# Side-chain requirements of a minibinder designed against Cmr5

The target was Cmr5, a protein associated with the CRISPR type III-B/RAMP module, from the Terrabacteria group; the sequence used may represent a single domain. Its site was largely helical, combining a nonpolar patch with charged arginine and aspartate side chains.

Target sequence: MKKALELVSSLEGENEEVKNIYGGLCHNFPILVRQSGLCQALAFSADKAKAKERPSKEEKARSKAHQLLLKHVGEILGVKNPLEAVQQTDAIGYMHQTRRVLSTWVYFKRFAASVLGVHTGGRDEG

Starting binder, 65 residues in four helices: NKVSLEEVLRASRRYRGDRRAYRRERARLAARVDLDAIIADLFPTPEEAENQRRIFRRMAEAAEQ

Co-folded model of the target and the binder:
């Protein structure tokens, strides 16, 4: 709980577009985890986090929001690269990681709404 | 006797410096985890639960190869 508050609060200095996209991602991430699995959800964000050669303003903000999501999942799991960690674990580790992410992410959704003042009921899936 | 995910992870740490012993102990304890109960708790819809079971089957098959 306190760690989620610290991490979300660290985005208060980000521009509004990054914060709004991040809020939407906070809403949609656990849905994707439950529907497609933790590894697929992380792979989606890793792909969206990739730098583009000449990104638009919106593309830069979306990439940054996905980078922040991946950073925060890494903090939940105690690793630098959460996608690598979930790819390298066995079924037991994967289930523990999934439970830890889903249970902790409830607080990220709450704090994205209350601390950043963003709409977390959005349809921003990308 | 059933064990929790946390018990498997905690017990396995005893062998952290010996990768073969670590993997052997983790596999032994994993057989006693009630994954169906955990999946049902975390994934309340049948579709979500079945998707997670499918992921586990693929992981188990990969470990055998």
């Amino acid at each position: 709980m306190k760690k989620a508050l610290e991490l979300v609060s660290s985005l208060e200095g980000e521009n509004e577009e990054v914060k709004n996209i991040y809020g939407g991602l906070c809403h949609n991430f656990p849905i994707l985890v439950r529907q497609s699995g933790l590894c697929q959800a992380l792979a989606f964000s890793a792909d969206k986090a990739k730098a583009k050669e000449r990104p638009s303003k919106e593309e830069k903000a979306r990439s940054k929001a996905h980078q922040l999501l991946l950073k925060h999942v890494g903090e939940i799991l105690g690793v630098k690269n959460p996608l690598e960690a979930v790819q390298q674990t066995d079924a037991i580790g994967y289930m523990h990681q999934t439970r830890r992410v889903l249970s902790t992410w409830v607080y990220f959704k709450r704090f994205a709404a209350s601390v950043l003042g963003v709409h977390t009921g959005g349809r921003d899936e990308g | 006797n059933k064990v929790s995910l946390e018990e498997v992870l905690r017990a396995s740490r005893r062998y952290r410096g010996d990768r073969r012993a670590y993997r052997r102990e983790r596999a032994r304890l994993a057989a006693r985890v009630d994954l169906d109960a955990i999946i049902a708790d975390l994934f309340p819809t049948p579709e979500e639960a079945e998707n997670q079971r499918r992921i586990f089957r693929r992981m188990a098959e990969a470990a055998e190869q």

The site comprised target residues R34 to G37 and much of the stretch from T89 to S103, where I92, Y94 and M95 supplied nonpolar surface. All structures and binding outcomes described here were computed, and none was measured. In each round, a script made one or more swaps in the baseline, the best binder up to that point.

## Round 1

The swap L29→M, in helix 2, sent computed binding down sharply. L29 had made no consistent contact with the target, yet the variant could not be placed reliably on the site. The contacts did not explain this loss, and the starting design remained the baseline.

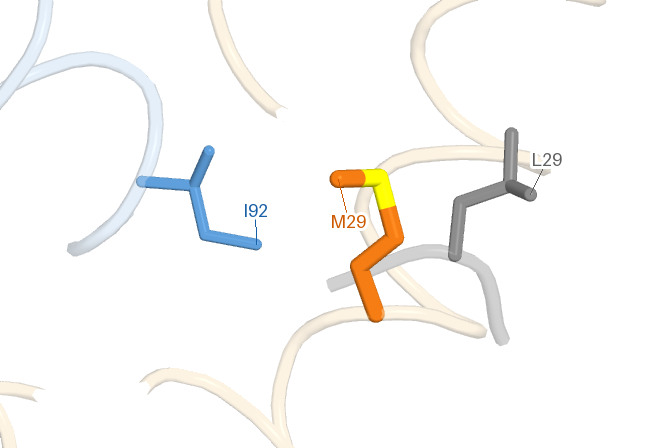
L29→M near target I92, with the old side chain in gray, the new one in orange and the target in blue. These views use one predicted model apiece and draw its polar contacts as dashes; only those that persist from model to model count as bonds in the text.

## Round 2

L42→N/E48→D/N51→L scored far below the baseline. L42, in helix 3, had rested against target R99 and formed a backbone hydrogen bond to R34. In helix 4, E48 had touched target R34, and N51 had hydrogen-bonded to the backbone of Q35. Leucine cannot supply that side-chain bond, but without a dependable pose the loss could not be traced to any one swap.

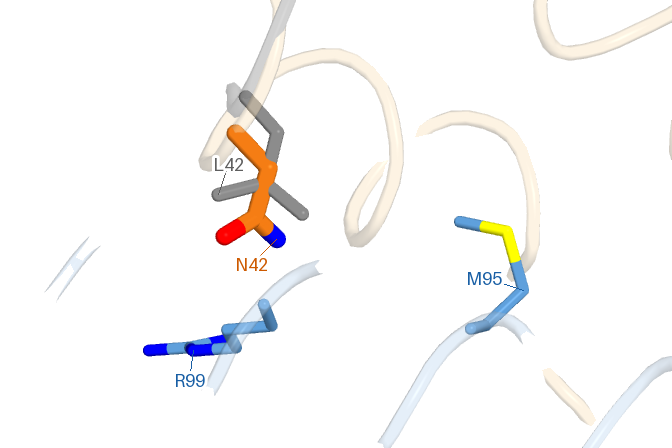
L42→N with target M95 and R99.

## Round 3

With L5→F/L9→P/F43→P, the modelled interface deteriorated severely. L5 and L9 of helix 1 had together covered target I92, M95 and H96, while the loop residue F43 had leaned on target R34. No convincing complex emerged. Proline may have disrupted helix 1, although its effect was not isolated.

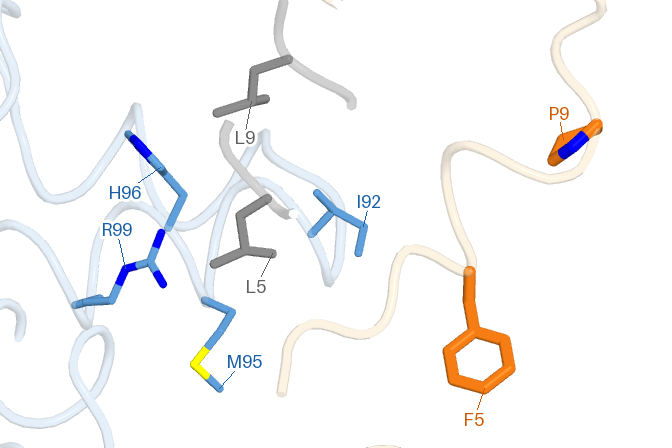
L5→F/L9→P overlaid on the earlier pose, with target I92, M95, H96 and R99.

## Round 4

R26→V/L35→P/M59→L was expected to reduce affinity greatly. R26 in helix 2 had formed a salt bridge with target D90, L35 in helix 3 had touched target M95, and M59 in helix 4 had spanned target D90, A91 and Y94. The variant had no trustworthy binding mode, plausibly because of the missing charge or the helical proline.

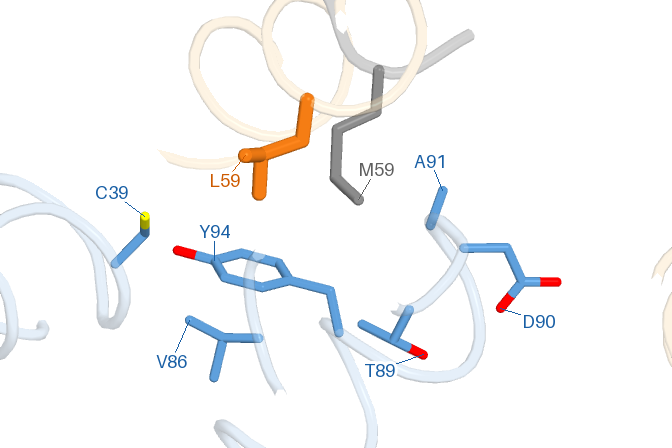
M59→L among target residues including T89, D90, A91 and Y94.

## Round 5

Computed binding went up sharply with V8→A/I39→V/Q52→F, which became the baseline. In helix 4, Q52 had touched only target M95, whereas F52 lay against Y94, M95 and T98. The smaller side chains withdrew: A8 in helix 1 only grazed target I92, and V39 in helix 3 no longer held target M95.

Elsewhere, binder L5 reached target R99, and binder L9 and R26 reached I92, while binder E6 and V33 stopped packing against H96 and I92, respectively. The broad nonpolar face of F52 was a plausible source of the gain, but the three swaps came together.

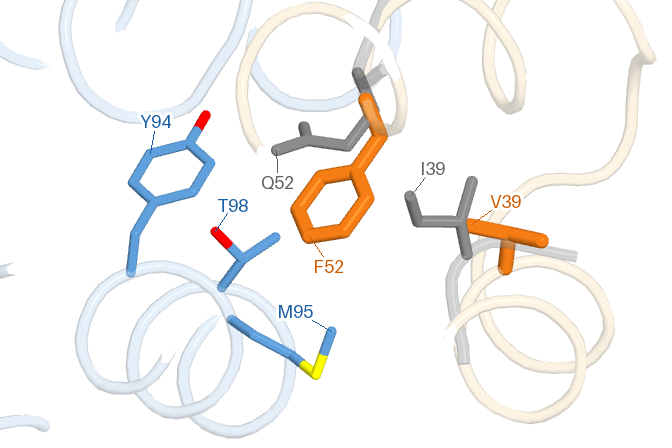
Q52→F/I39→V with target Y94, M95 and T98.

## Round 6

L5→P/R26→L/N51→D scored far below the new baseline, and its position on the target was uncertain. The swaps put proline where helix 1 had met target M95, H96 and R99, removed the partner of target D90, and replaced the amide bonded to the backbone of target Q35. Any of these could have contributed.

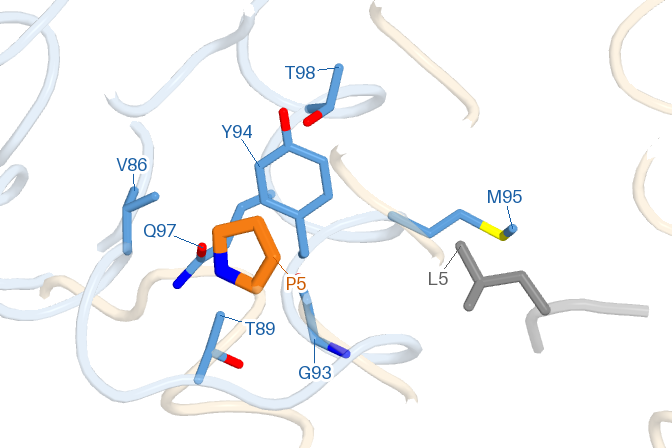
L5→P overlaid on the earlier pose, with target residues including G93, Y94, M95 and T98.

## Round 7

A large fall in computed binding followed L5→F/R26→I/F43→Y. F5 kept target M95 and H96 but lost R99, and I26 touched target D90 and I92 without the salt bridge. Y43 preserved the contacts with target R34 and L102. Binder L9 also left I92, and F52 left Y94, suggesting that poorer packing accompanied the lost charge pair.

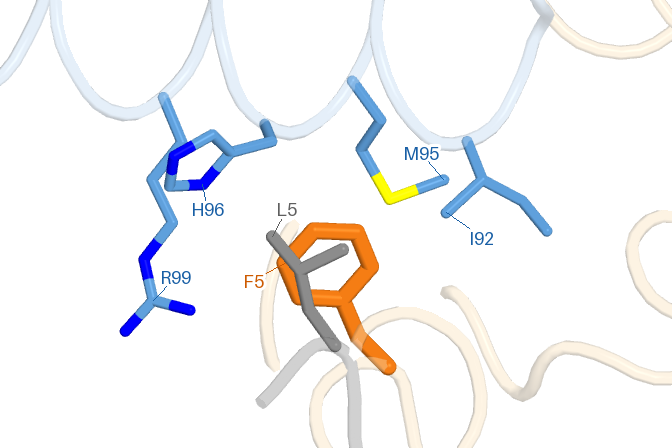
L5→F with target I92, M95, H96 and R99.

## Round 8

The modelled interface deteriorated markedly under L5→I/R26→Q/I55→V. The β-branched I5 lost target H96, neutral Q26 could not form the salt bridge with target D90, and V55 in helix 4 still met target Y94. Binder Y22 gained a hydrogen bond to D90, and binder L29 replaced A30 against I92, but these adjustments evidently did not compensate.

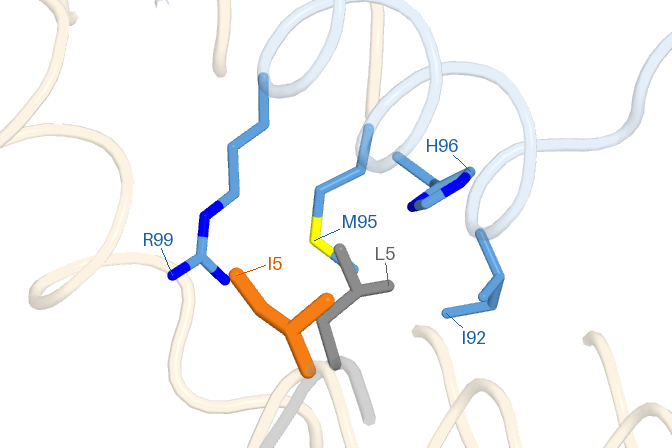
L5→I beside target I92, M95, H96 and R99.

## Round 9

L35→E/F52→Q/I55→D was expected to reduce affinity substantially. L35 had only brushed target M95, but F52 and I55 had together covered target Y94, M95 and T98. No reliable complex was obtained. Polar and charged groups are costly to remove from water, which probably made them poor partners for this patch.

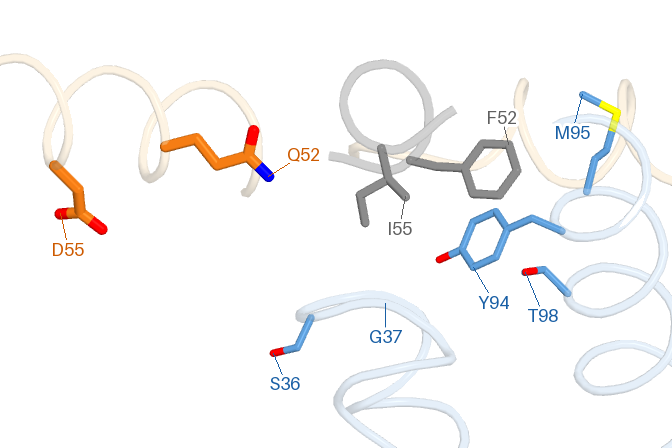
F52→Q/I55→D overlaid on the earlier pose, with target S36, G37, Y94, M95 and T98.

## Round 10

After E6→Q/I38→W/F43→W, computed binding went down steeply. In helix 1, Q6 gave up the salt bridge to target R99, and binder L5 also lost that arginine. Both W38 in helix 3 and W43 gained target T98, and W43 hydrogen-bonded to the backbone of target R34. These additions may have been outweighed by the lost charge pair or by crowding.

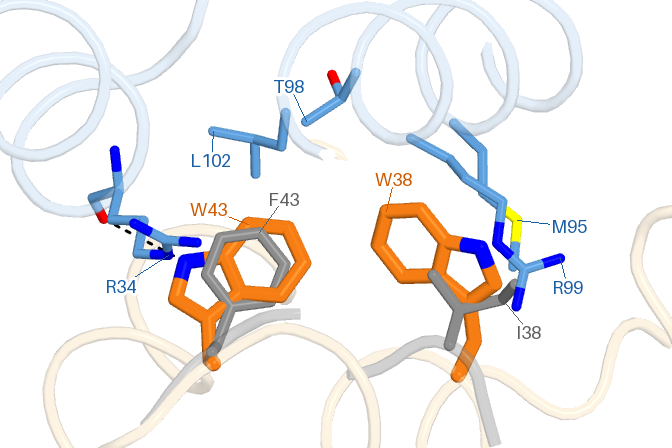
F43→W/I38→W with target R34, M95, T98, R99 and L102.

## Round 11

The single swap F52→H scored below the baseline. Histidine left target Y94, M95 and T98, instead resting on R34 and hydrogen-bonding to the backbone of target V33 and R34. Binder F56 took up Y94 and T98, but binder V33 and I38 lost M95, and I38 also lost R99. The position appeared better served by a nonpolar ring than by new hydrogen bonds.

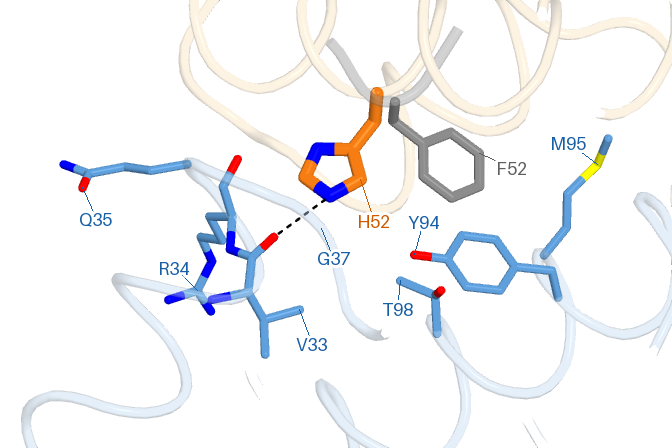
F52→H with target residues including V33, R34, Y94, M95 and T98.

## Round 12

E6→Y/L42→A/F56→D caused a severe deterioration of the modelled interface, leaving no credible pose. E6 had paired with target R99, L42 had covered target R99 and L102, and F56 in helix 4 had lain against target A91 and M95. Removing a salt bridge, shortening a packing side chain and placing charge beside nonpolar surface were all possible causes.

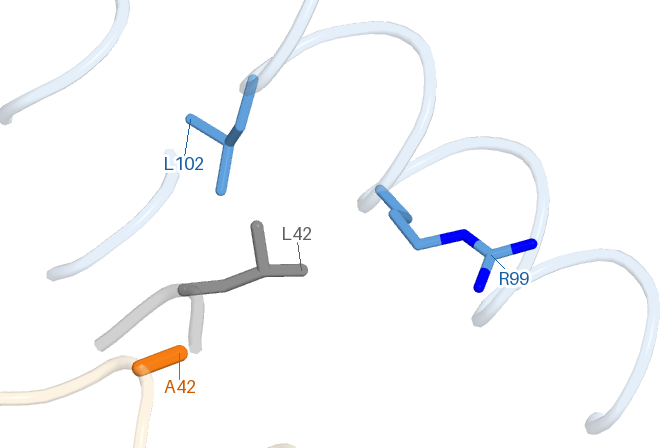
L42→A overlaid on the earlier pose, with target R99 and L102.

## Round 13

Computed binding went far down with L35→M/F43→L/A60→R, and the binder's placement became doubtful. F43 had engaged target R34 and L102, whereas L35 and the helix 4 residue A60 had scarcely reached target M95 and A91, respectively. Loss of the ring may have mattered, as may the much larger residue at position 60.

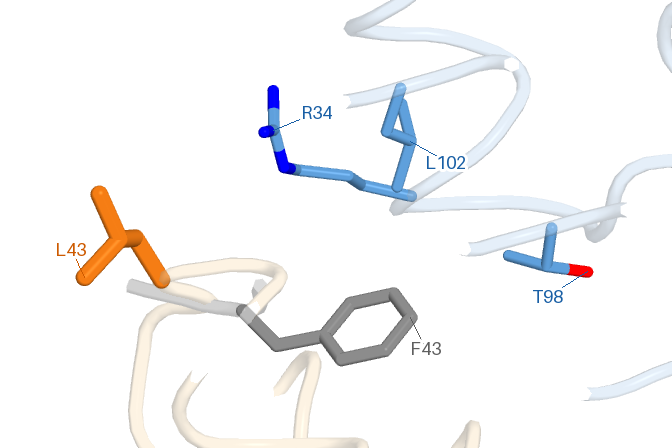
F43→L overlaid on the earlier pose, with target R34, T98 and L102.

## Round 14

On its own, A60→P was expected to reduce affinity greatly. The marginal contact with target A91 disappeared, binder I38 lost target M95 and R99, and binder M59 lost target T89. Binder E61 gained a hydrogen bond to the backbone of A91 but came against the like-charged target D90. These shifts were consistent with proline distorting helix 4.

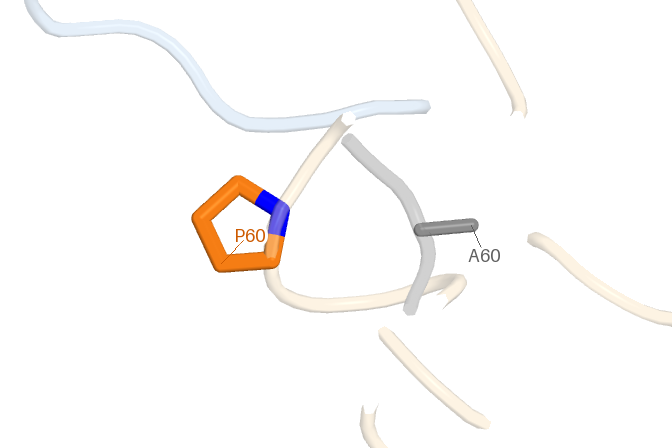
A60→P with the old binder overlaid on the new pose and no target residue near enough to draw.

## Round 15

On its own, L42→Q was expected to enhance affinity, and it was carried forward. Glutamine kept the backbone hydrogen bond to target R34 and the packing against L102, while exchanging contact with R99 for a further hydrogen bond to R34. Binder F43 gained target T98, and binder P44 lost R34. Glutamine probably suited this polar edge because its methylene groups can pack while its amide accepts a bond from arginine.

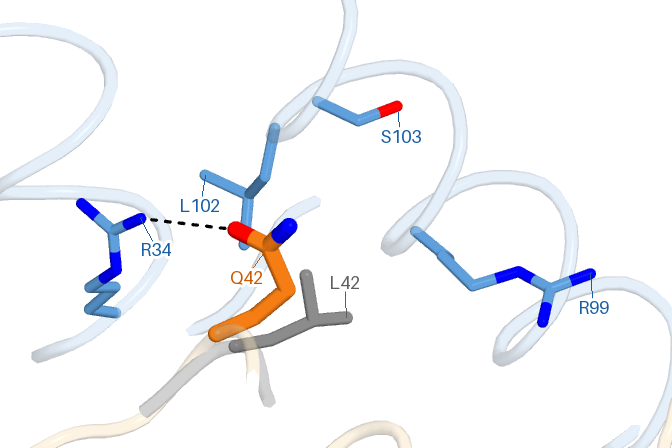
L42→Q with target R34, R99, L102 and S103.

## Round 16

L29→M/I38→V/E48→G scored above the baseline and replaced it. M29, like the leucine before it, only skimmed target I92. V38 retained target M95 but released R99, and G48 nearly lost target R34, which binder P44 regained. The contacts offered no clear explanation for the gain. Since L29→M alone had been very unfavorable in round 1, its effect either depended on the surrounding sequence or was offset here.

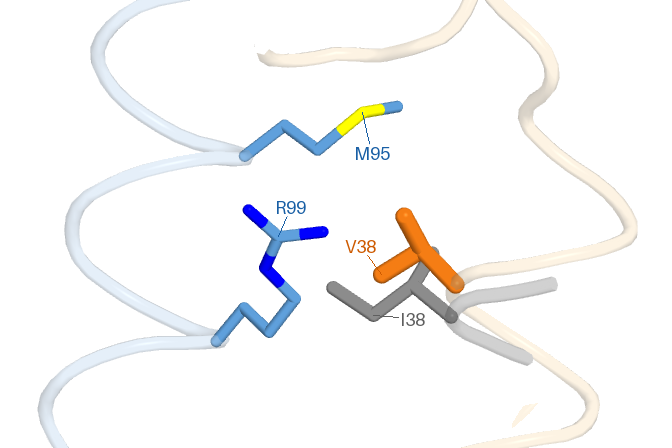
I38→V with target M95 and R99.

## Round 17

The modelled interface deteriorated strongly with F43→D. The ring had packed against target R34, T98 and L102, whereas aspartate made only a backbone hydrogen bond to R34. Binder N51 gained a bond to the backbone of target S36, but Q42 lost its additional bond to R34, L5 left target R99, and L35 left target M95. A negative charge near arginine apparently could not replace aromatic packing.

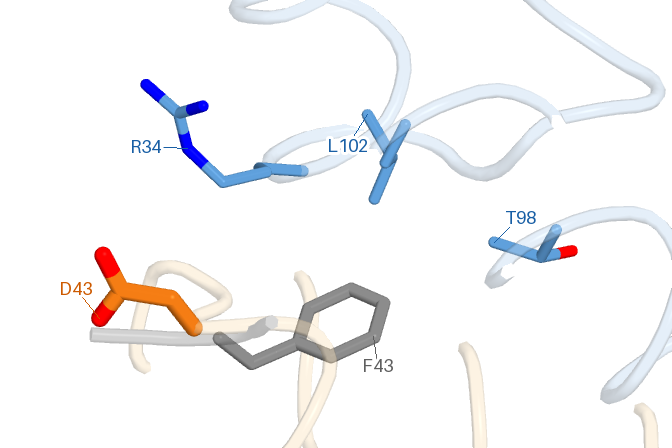
F43→D with target R34, T98 and L102.

## Round 18

L35→Y drove computed binding far down. Leucine had rested against target M95, and with tyrosine no well-defined complex was predicted. Variants carrying proline, glutamate or methionine here had fared similarly, although alongside other swaps. The shape of leucine may therefore have mattered, either at the interface or within the binder's fold.

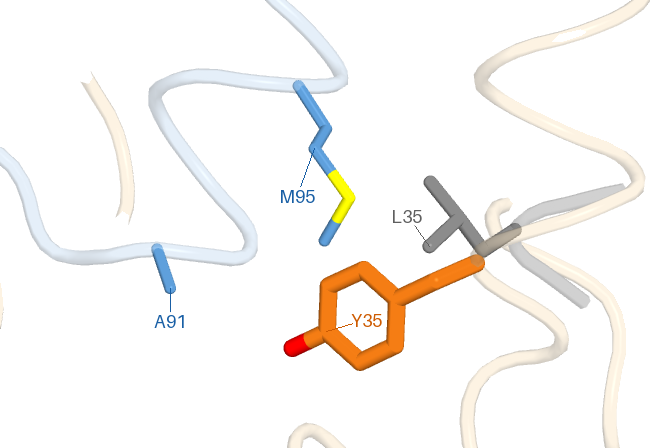
L35→Y with target A91 and M95.

## Round 19

F43→Y scored far below the baseline. Tyrosine kept target R34 but lost T98 and L102. The additional bond from binder Q42 to R34 also disappeared, as did the packing of L35 against target M95 and of F52 against target Y94. The added hydroxyl seemed poorly accommodated, with effects extending beyond the loop.

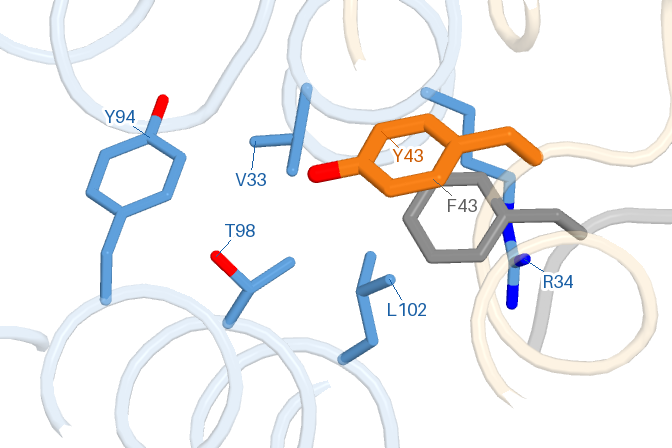
F43→Y with target V33, R34, Y94, T98 and L102.

## The final design and what the target favors

The best design came from round 16 and scored far above the starting binder, with a confidently predicted interface. It carried V8→A/L29→M/I38→V/I39→V/L42→Q/E48→G/Q52→F.

Final sequence: NKVSLEEALRASRRYRGDRRAYRRERARMAARVDLDAVVADQFPTPEGAENFRRIFRRMAEAAEQ

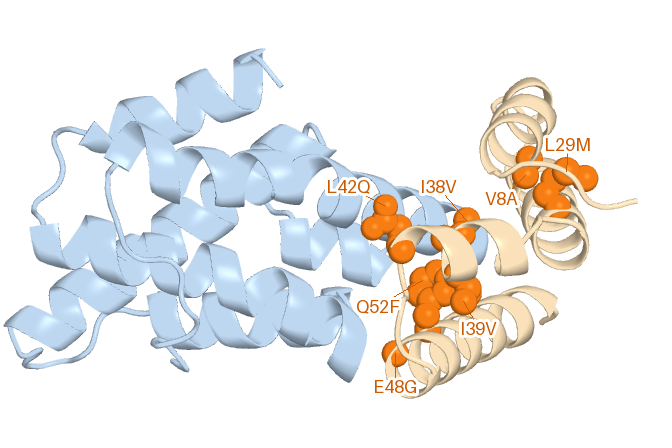
The whole final complex, with the target in pale blue, the binder in pale orange and side chains that differ from the start as orange spheres.

The predictions favored a nonpolar enclosure around target M95, built from binder L5, V33, L35, V38, F52 and F56. Binder I55 and M59 extended it over target Y94, and L9 over target I92 and H96. Single swaps supported phenylalanine over histidine at position 52, leucine over tyrosine at 35, and phenylalanine over both tyrosine and aspartate at 43, facing target R34, T98 and L102.

Around this core, the predictions favored matched polar groups, most clearly glutamine at binder position 42 for target R34. The best design also kept the salt bridges from E6 to target R99 and from R26 to target D90, and the hydrogen bond from N51 to the backbone of target Q35. Every variant altering those three binder residues scored far lower, although none was changed alone.

The predictions disfavored proline within helices and, on the evidence of combined swaps, acidic residues facing the nonpolar patch. Extra bulk or hydrogen bonding was no assurance of better computed binding: the favored designs kept their nonpolar side chains around target Y94 and M95 and their polar partners at the rim.